The target is Immunity protein 10 from Pseudomonadota, or possibly one domain of it: MSDITVKALYVSVVEDEGQLFIGFVEGEDEEEPYVMFRRDAFGGPVWFEVSDESLGAEEAVESVTRTERGLSILIDPAKASKFLMAREIVVKVTAATENGEEAIEALRDLMGERFRG

The starting design is a minibinder of 94 residues: NPGTRRLGGGLMERTFRIRIRDGGRVVTVPFRTIVDESSDDDAADFRRLRRQFVLLLAQYPDVISPRGQAFLLRLVNYLIRRLLRERRERRRRQ

Folding the sequences together gives this model.
């Protein structure tokens, strides 16, 4: 299990049908670790990926829990093979994380009942 | 499709409105793309569109943090691939 310290940037791409991207980005270079949640339309499936487009899946997230140190993201067991059998992704979000609170609130809205805490 | 229109001469325009929230500020970056519907060179079109976005980002050096720029480049790769996939689907319907 790895702890990842992430500067959160809340980014939305707004089209008439509710496209949304939420990213938690660790570094300044494209090859640095990140997580990203994506919805292409209101009511549509949520895509989740970790650090590479090939490590992602639709409806991959069983739950997201707000913790004292950030977020605990649990991967649906049925999708674990898409994430090299990882089951938990931990995102560290602190007071120093840019836009951290805004990103967490956007994620709460996106995930609905799957968001805990 | 909202944000998509024909320009004539086989050209299709799609504008992506990328909203960036940074430090309590919201910036909307309009990424206007023009795609030749008759082109079958997706790789060249991908490279051209991505370069256009890189040049667009250069106009916002003080608004978007380096980490934000890195994330936006990943996002744009997805948007461009989807745009080109949609072009292929439209041609199959012809």
């Amino acid at each position: 299990m790895s702890d990842i310290t992430v500067k959160a940037l809340y980014v939305s791409v707004v089209e008439d049908e509710g496209q949304l991207f939420i990213g938690f980005v660790e570094g300044e270079d494209e090859e640095e670790p990140y997580v990203m949640f994506r919805r292409d339309a209101f009511g549509g499936p949520v895509w989740f990926e970790v650090s590479d487009e090939s490590l992602g899946a639709e409806e991959a997230v069983e739950s997201v829990t707000r913790t004292e140190r950030g977020l605990s993201i649990l991967i649906d067991p049925a999708k674990a093979s898409k994430f090299l059998m990882a089951r938990e992704i931990v995102v560290k979000v602190t007071a120093a994380t840019e836009n951290g609170e805004e990103a967490i609130e956007a994620l709460r809205d996106l995930m609905g009942e799957r968001f805990r805490g | 499709n909202p944000g998509t229109r024909r320009l004539g001469g086989g050209l299709m325009e799609r504008t992506f409105r990328i909203r960036i929230r940074d430090g309590g500020r919201v910036v909307t970056v309009p990424f206007r793309t023009i795609v030749d519907e008759s082109s079958d060179d997706d790789a060249a079109d991908f490279r051209r569109l991505r370069r256009q976005f890189v040049l667009l980002l250069a106009q916002y050096p003080d608004v978007i943090s380096p980490r934000g720029q890195a994330f936006l480049l990943r996002l744009v790769n997805y948007l461009i691939r989807r745009l080109l996939r949609e072009r292929r689907e439209r041609r199959r319907r012809q």

The site is a face of the target's strands, with hydrophobic F21, Y34 and M36 bordered by acidic loops. The binder's second helix lays F71, L75 and Y78 on this face, while its R81 and R82 form salt bridges with target E53 and D40. The binder's first helix and second strand reach target E30 and E102, respectively.

Every complex here is a computed model, and every outcome a prediction drawn from such models, with nothing measured. Each step changes the parent, the best binder so far, and is judged against it.

What happens with R21M/L72I, which alters both the second strand and the second helix? The pair is expected to hurt. In the parent, R21 forms a salt bridge with target E102, which methionine cannot make, and L72 has no consistent partner. The variant cannot be placed reliably on the target, so it is unclear which change is responsible.

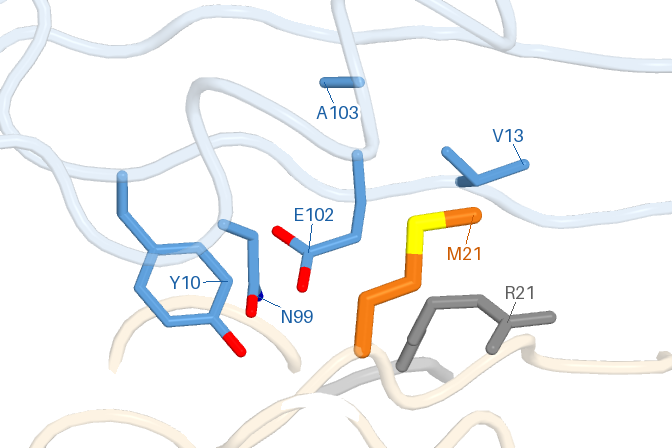
R21M near target V13, N99 and E102, with the old side chain gray, the new one orange and target residues blue. The close-ups each come from a single predicted structure, whose polar contacts are dashed; only those that persist from model to model count as bonds in the text.

How does a charge reversal on the second strand, R17E, fare? It is computed to be favorable, and the variant becomes the parent. The arginine has no settled contact, and the glutamate only grazes target E15 and D16, both acidic, so its own contacts do not explain the gain. The effect may be indirect, since binder I18 now meets target V14 and binder R67 reaches target L9.

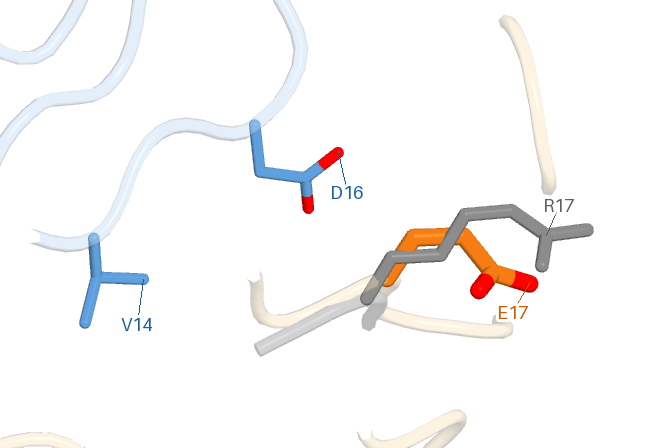
R17E beside target V14 and D16.

What about R67H, near the start of the second helix? This change is predicted to be damaging. Histidine lies against the same target residues as arginine: L9, Y10, G27 and E28. Elsewhere, binder R21 gains a backbone hydrogen bond to target N99, while binder R74 loses its bond to the backbone of target D29. Neither shift clearly accounts for the result, and R67 stays.

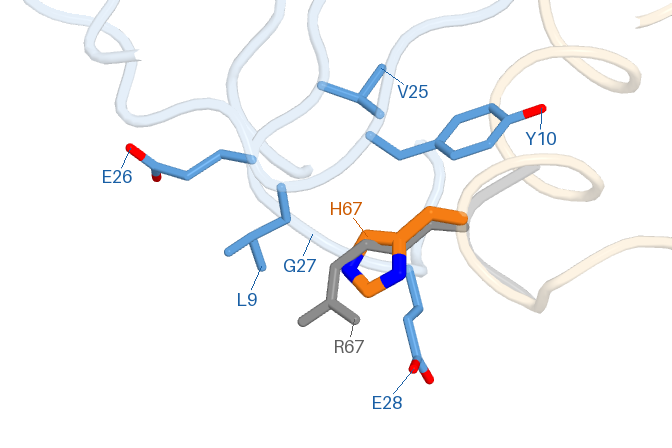
R67H among target L9, Y10, G27 and E28.

Suppose two aliphatic side chains each lose a carbon, as in I18V/L72V? The step is predicted to destabilize the complex severely. Strand residue I18 rests on target V14, and helix residue L72 brushes the same valine, whereas the variant finds no convincing placement. Shorter side chains may loosen the packing where strand and helix meet the target, though the two effects cannot be separated.

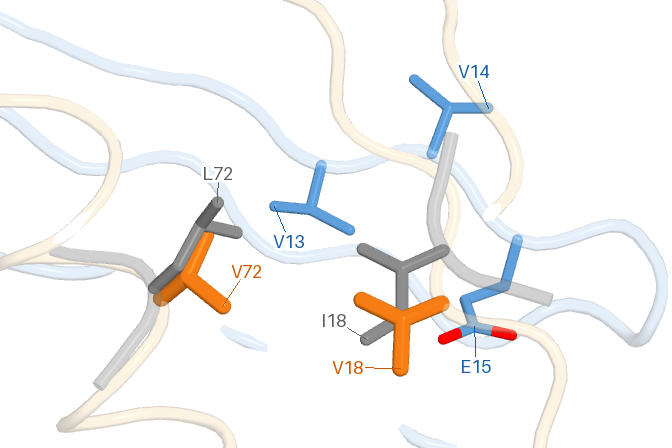
I18V/L72V with target V13, V14 and E15.

What does L73A/R82K do to the second helix's hold on the target? It is expected to hurt a great deal. The parent's L73 only skims target E30, while its R82 pairs with target D40. No dependable model of the new complex emerges. Lysine keeps the charge but lacks arginine's reach and hydrogen-bonding geometry, which could matter, as could the loss of leucine's bulk.

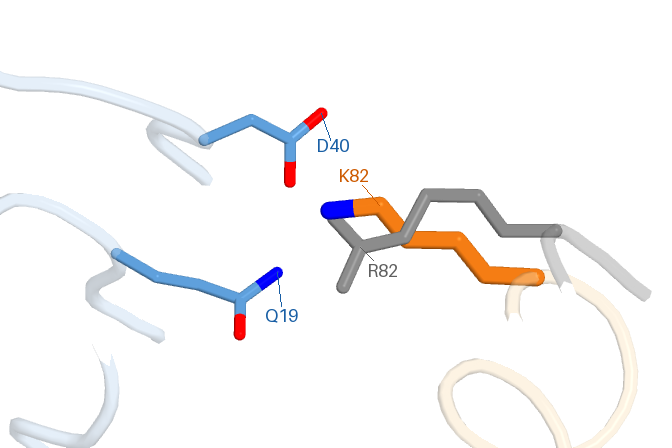
R82K near target Q19 and D40.

What follows from removing a single hydroxyl with Y78F? The result is computed to be strongly unfavorable. From the second helix, Y78 lies against target F21, R38 and D40 and hydrogen-bonds to D40. Phenylalanine retains the ring, yet the variant has no well-defined binding mode. Because this change comes alone, the hydroxyl and its bond to the aspartate are the likely explanation.

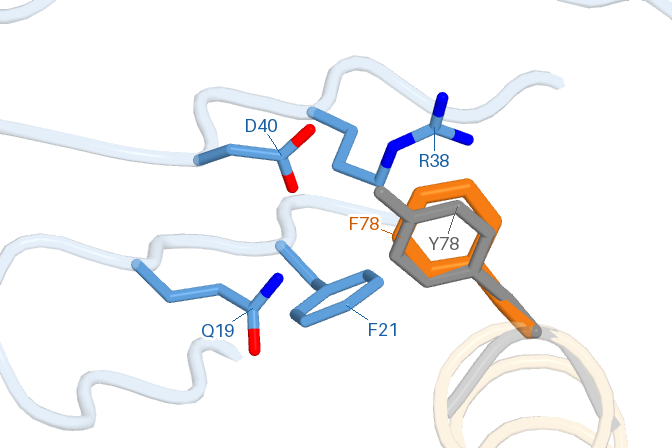
Y78F laid onto the parent's pose, with target F21, R38 and D40.

And if two arginines become hydrophobic, in R21V/R82L? This is predicted to be highly damaging, and the binder's position becomes uncertain. Valine cannot keep the strand's salt bridge with target E102, nor leucine the helix's with target D40. Both steps that replace R82 fare badly, which casts suspicion on that position, but each carries a second change.

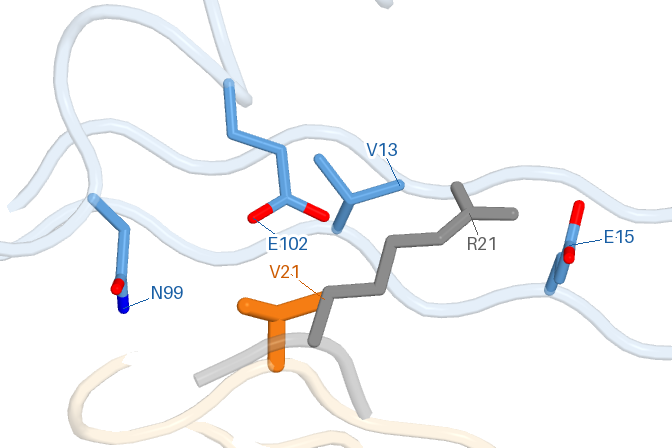
R21V with target V13, E15, N99 and E102.

How does the complex respond to F71E in the second helix? The change is predicted to destabilize it greatly. The phenylalanine covers target S12, F21, G23, V25 and M36, and with glutamate there is no trustworthy pose. A carboxylate would have to shed water to enter this largely nonpolar patch, probably with little to repay the cost.

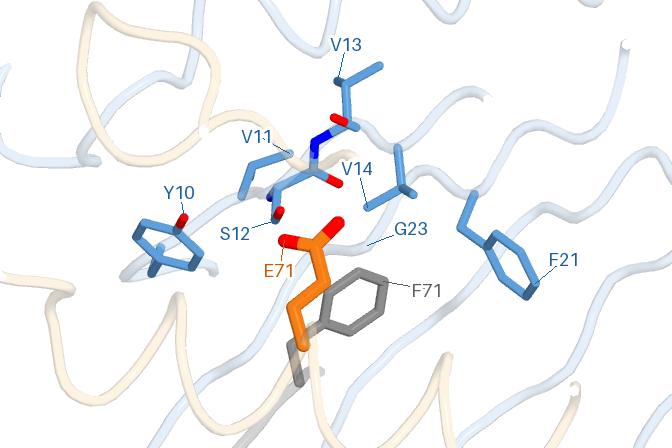
F71E laid onto the parent's pose, near target S12, V14, F21 and G23.

What comes of R19G/G24Y, which puts a glycine in the second strand and takes one from the following loop? It is expected to hurt badly. In the parent, R19 forms a salt bridge with target E15 and G24 lightly touches target N99; the variant yields no reliable contacts to compare. Besides removing that bridge, glycine may weaken the strand, and tyrosine may strain the loop. Any of these could contribute.

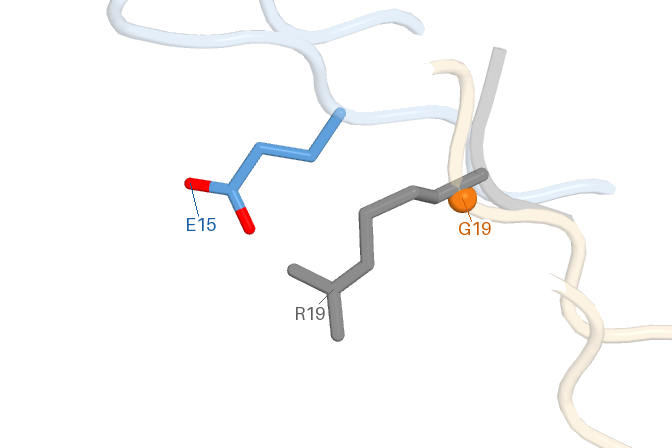
R19G beside target E15.

Does a smaller side chain in the second helix, L75V, help or hurt? It is predicted to be advantageous, and it joins R17E in the parent. Valine touches target V14 and F21, just as leucine does. The differences appear along the binder's strand: R14 gains a salt bridge with target D16, I20 takes over from I18 against target V14, and R21 shifts its packing from target E102 to V13. The smaller residue may let the binder settle differently.

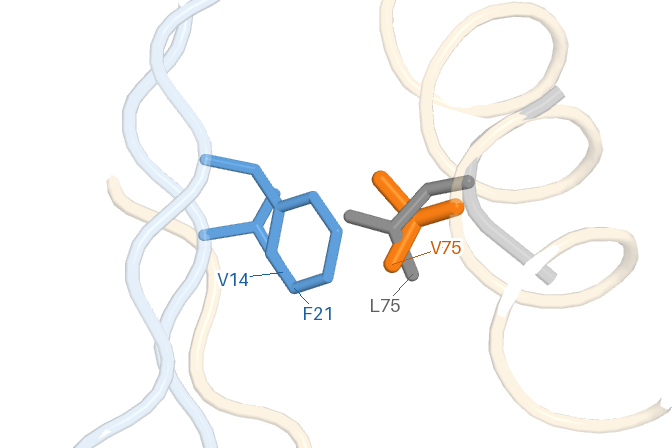
L75V against target V14 and F21.

Where does L55A/R67F, with a change in each helix, leave things? It is predicted to be tolerated, with no clear gain, so the parent stands. Binder position 55 has no regular target contact either way. Phenylalanine keeps arginine's packing against target L9, Y10, G27 and E28 but loses V25 and the hydrogen bond to the E26 backbone, and binder F71 loses touch with target I22 and V25. A positive charge at 67 thus seems dispensable here.

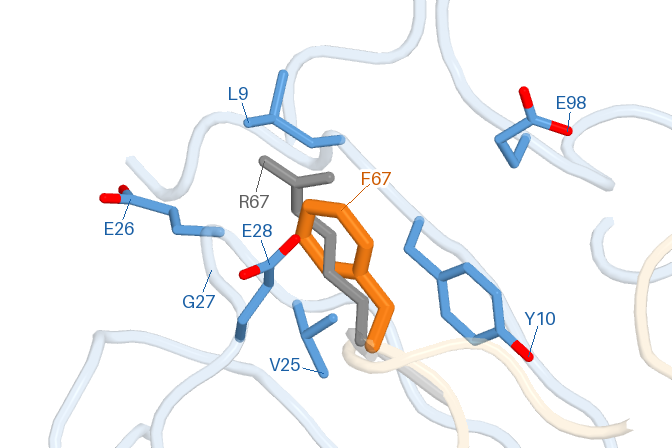
R67F with target L9, Y10, E26, G27 and E28.

What if F71I swaps the ring for a branched aliphatic group? This is computed to be about neutral and is not kept. Isoleucine holds on to target S12, G23 and V25 and adds Y10, while giving up V14, F21, I22 and M36. Binder A70 and L73 also slip away from target D29 and E30. Apparently another nonpolar side chain can serve, even with a smaller footprint.

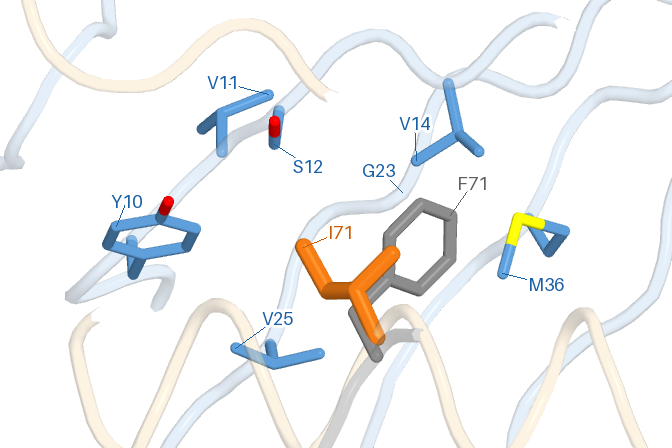
F71I among target Y10, S12, G23 and V25.

And what of F71Y, which adds a hydroxyl to the ring? It is predicted to be very damaging. Tyrosine still meets target S12, V14, G23, V25 and M36 and hydrogen-bonds to the G23 backbone, but it loses F21 and I22. Taken with glutamate and isoleucine, this suggests that the patch accepts a different shape more readily than a polar group. One new hydrogen bond need not pay for burying a hydroxyl.

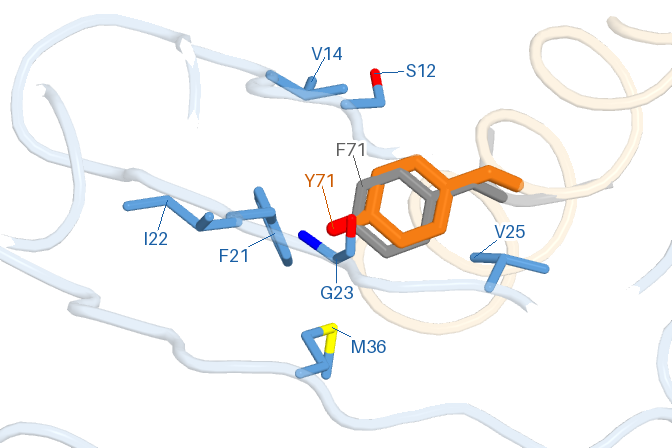
F71Y with target F21, I22, G23 and M36.

What is the effect of R50M in the first helix? It is expected neither to help nor to hurt, and the parent keeps its arginine. The salt bridge with target E30 disappears, and methionine finds no lasting partner. Among other shifts, binder G24 and Y78 gain hydrogen bonds to target N99 and R38, respectively. The bridge may be worth little, as is common near solvent, or those gains may offset it.

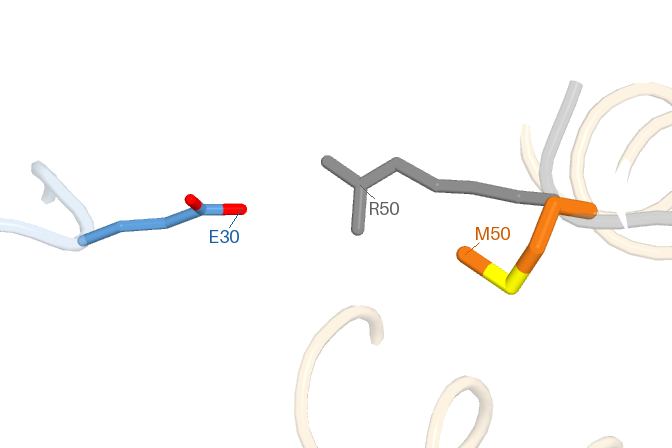
R50M near target E30.

How does R21M behave on its own? It is predicted to be tolerated, though it is not carried forward. The salt bridge, which in this parent goes to target E15, is lost. The backbone pairing with target V13 survives, and the methionine adds a backbone bond to target S12 and packing against E102 and A103. The backbone may matter more here than the charge. That points toward L72I in the earlier R21M/L72I step, although the parent has since changed.

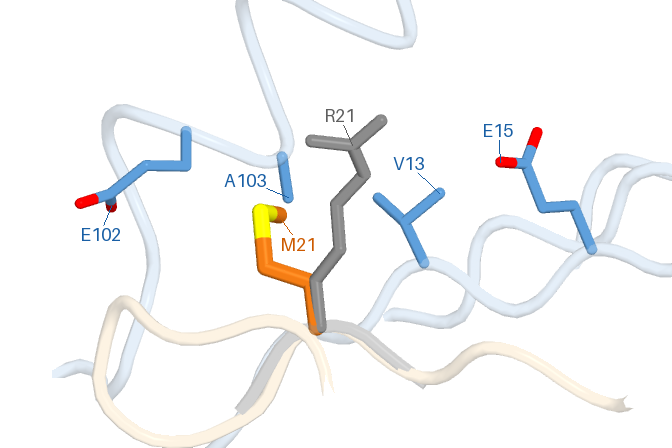
R21M with target V13, E15, E102 and A103.

What happens when I20V/A70G trims both the second strand and the second helix? Predicted binding is essentially unchanged, and the parent stays. Valine keeps isoleucine's contact with target V14 but not S12. Alanine rests against target E28 and D29, whereas glycine scarcely reaches E28, and binder L73 leaves target E30. These contacts appear to contribute little overall.

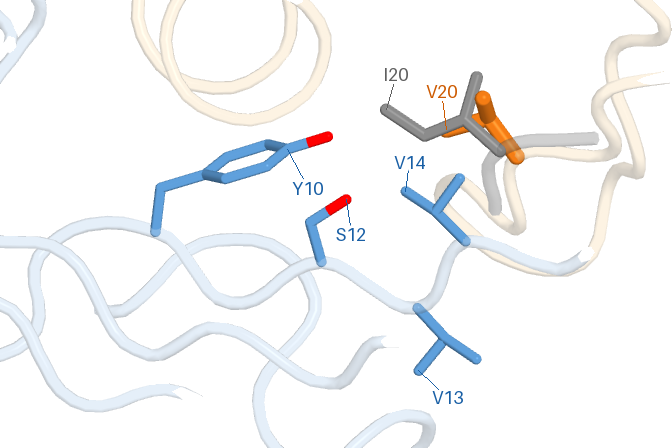
I20V beside target S12 and V14.

What should we expect from I18L/R74I, which reshapes a strand residue and removes a charge from the second helix? The pair is predicted to stabilize the complex greatly, and both changes are kept. Leucine sits against target V14, which isoleucine only grazes in this parent. At binder position 74, arginine's hydrogen bonds to the backbone of target D29, E30 and E32 are lost, but isoleucine retains packing against E30 and Y34 and adds M36. Binder R81 gains packing with target E53, while binder R14 loses its bridge to target D16. Better hydrophobic fit plausibly outweighs the lost polar bonds, but neither change can be credited alone.

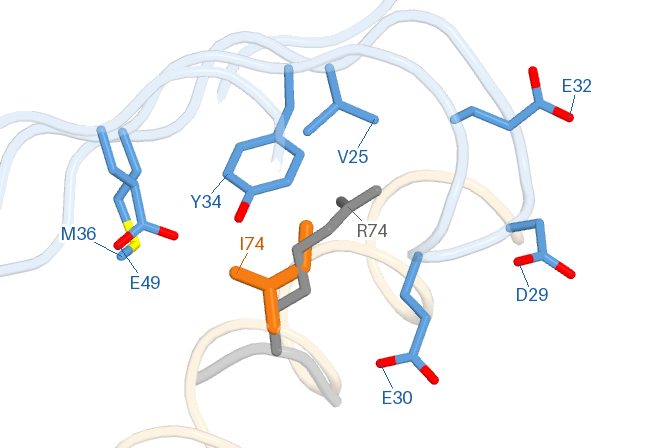
R74I among target D29, E30, E32, Y34 and M36.

The best design overall carries R17E/I18L/R74I/L75V, has a confidently modeled interface, and is predicted to bind far better than the start: NPGTRRLGGGLMERTFELRIRDGGRVVTVPFRTIVDESSDDDAADFRRLRRQFVLLLAQYPDVISPRGQAFLLIVVNYLIRRLLRERRERRRRQ

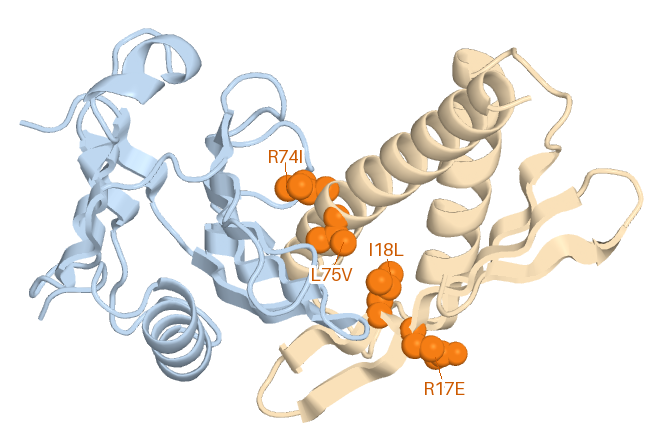
The whole final complex, with the target pale blue, the binder pale orange and side chains that differ from the start as orange spheres.

What, then, does this target want from a binder? The predictions favor a helix that presents nonpolar side chains to target V14, F21, V25, Y34 and M36. At binder position 71 they accept phenylalanine or isoleucine and strongly disfavor glutamate and tyrosine. They prefer valine to leucine at 75, and favor isoleucine at 74 together with leucine at 18. Alongside the helix, binder R19 and R21 pair their backbones with target E15 and V13, and glutamate is preferred to arginine at binder position 17, for reasons that remain unclear.

At the polar rim, the predictions favor tyrosine at 78, with its hydroxyl bonded to target D40. They also support keeping binder R82, R19 and L72, although that evidence comes only from paired changes. Binder positions 21, 50 and 67 can each give up their charge at little predicted cost, though histidine at 67 is disfavored. The things to avoid, in these models, are polar groups in the central hydrophobic patch and loss of the bonds to target D40, along with, less certainly, glycine in the pairing strand and shortening 18 and 72 together.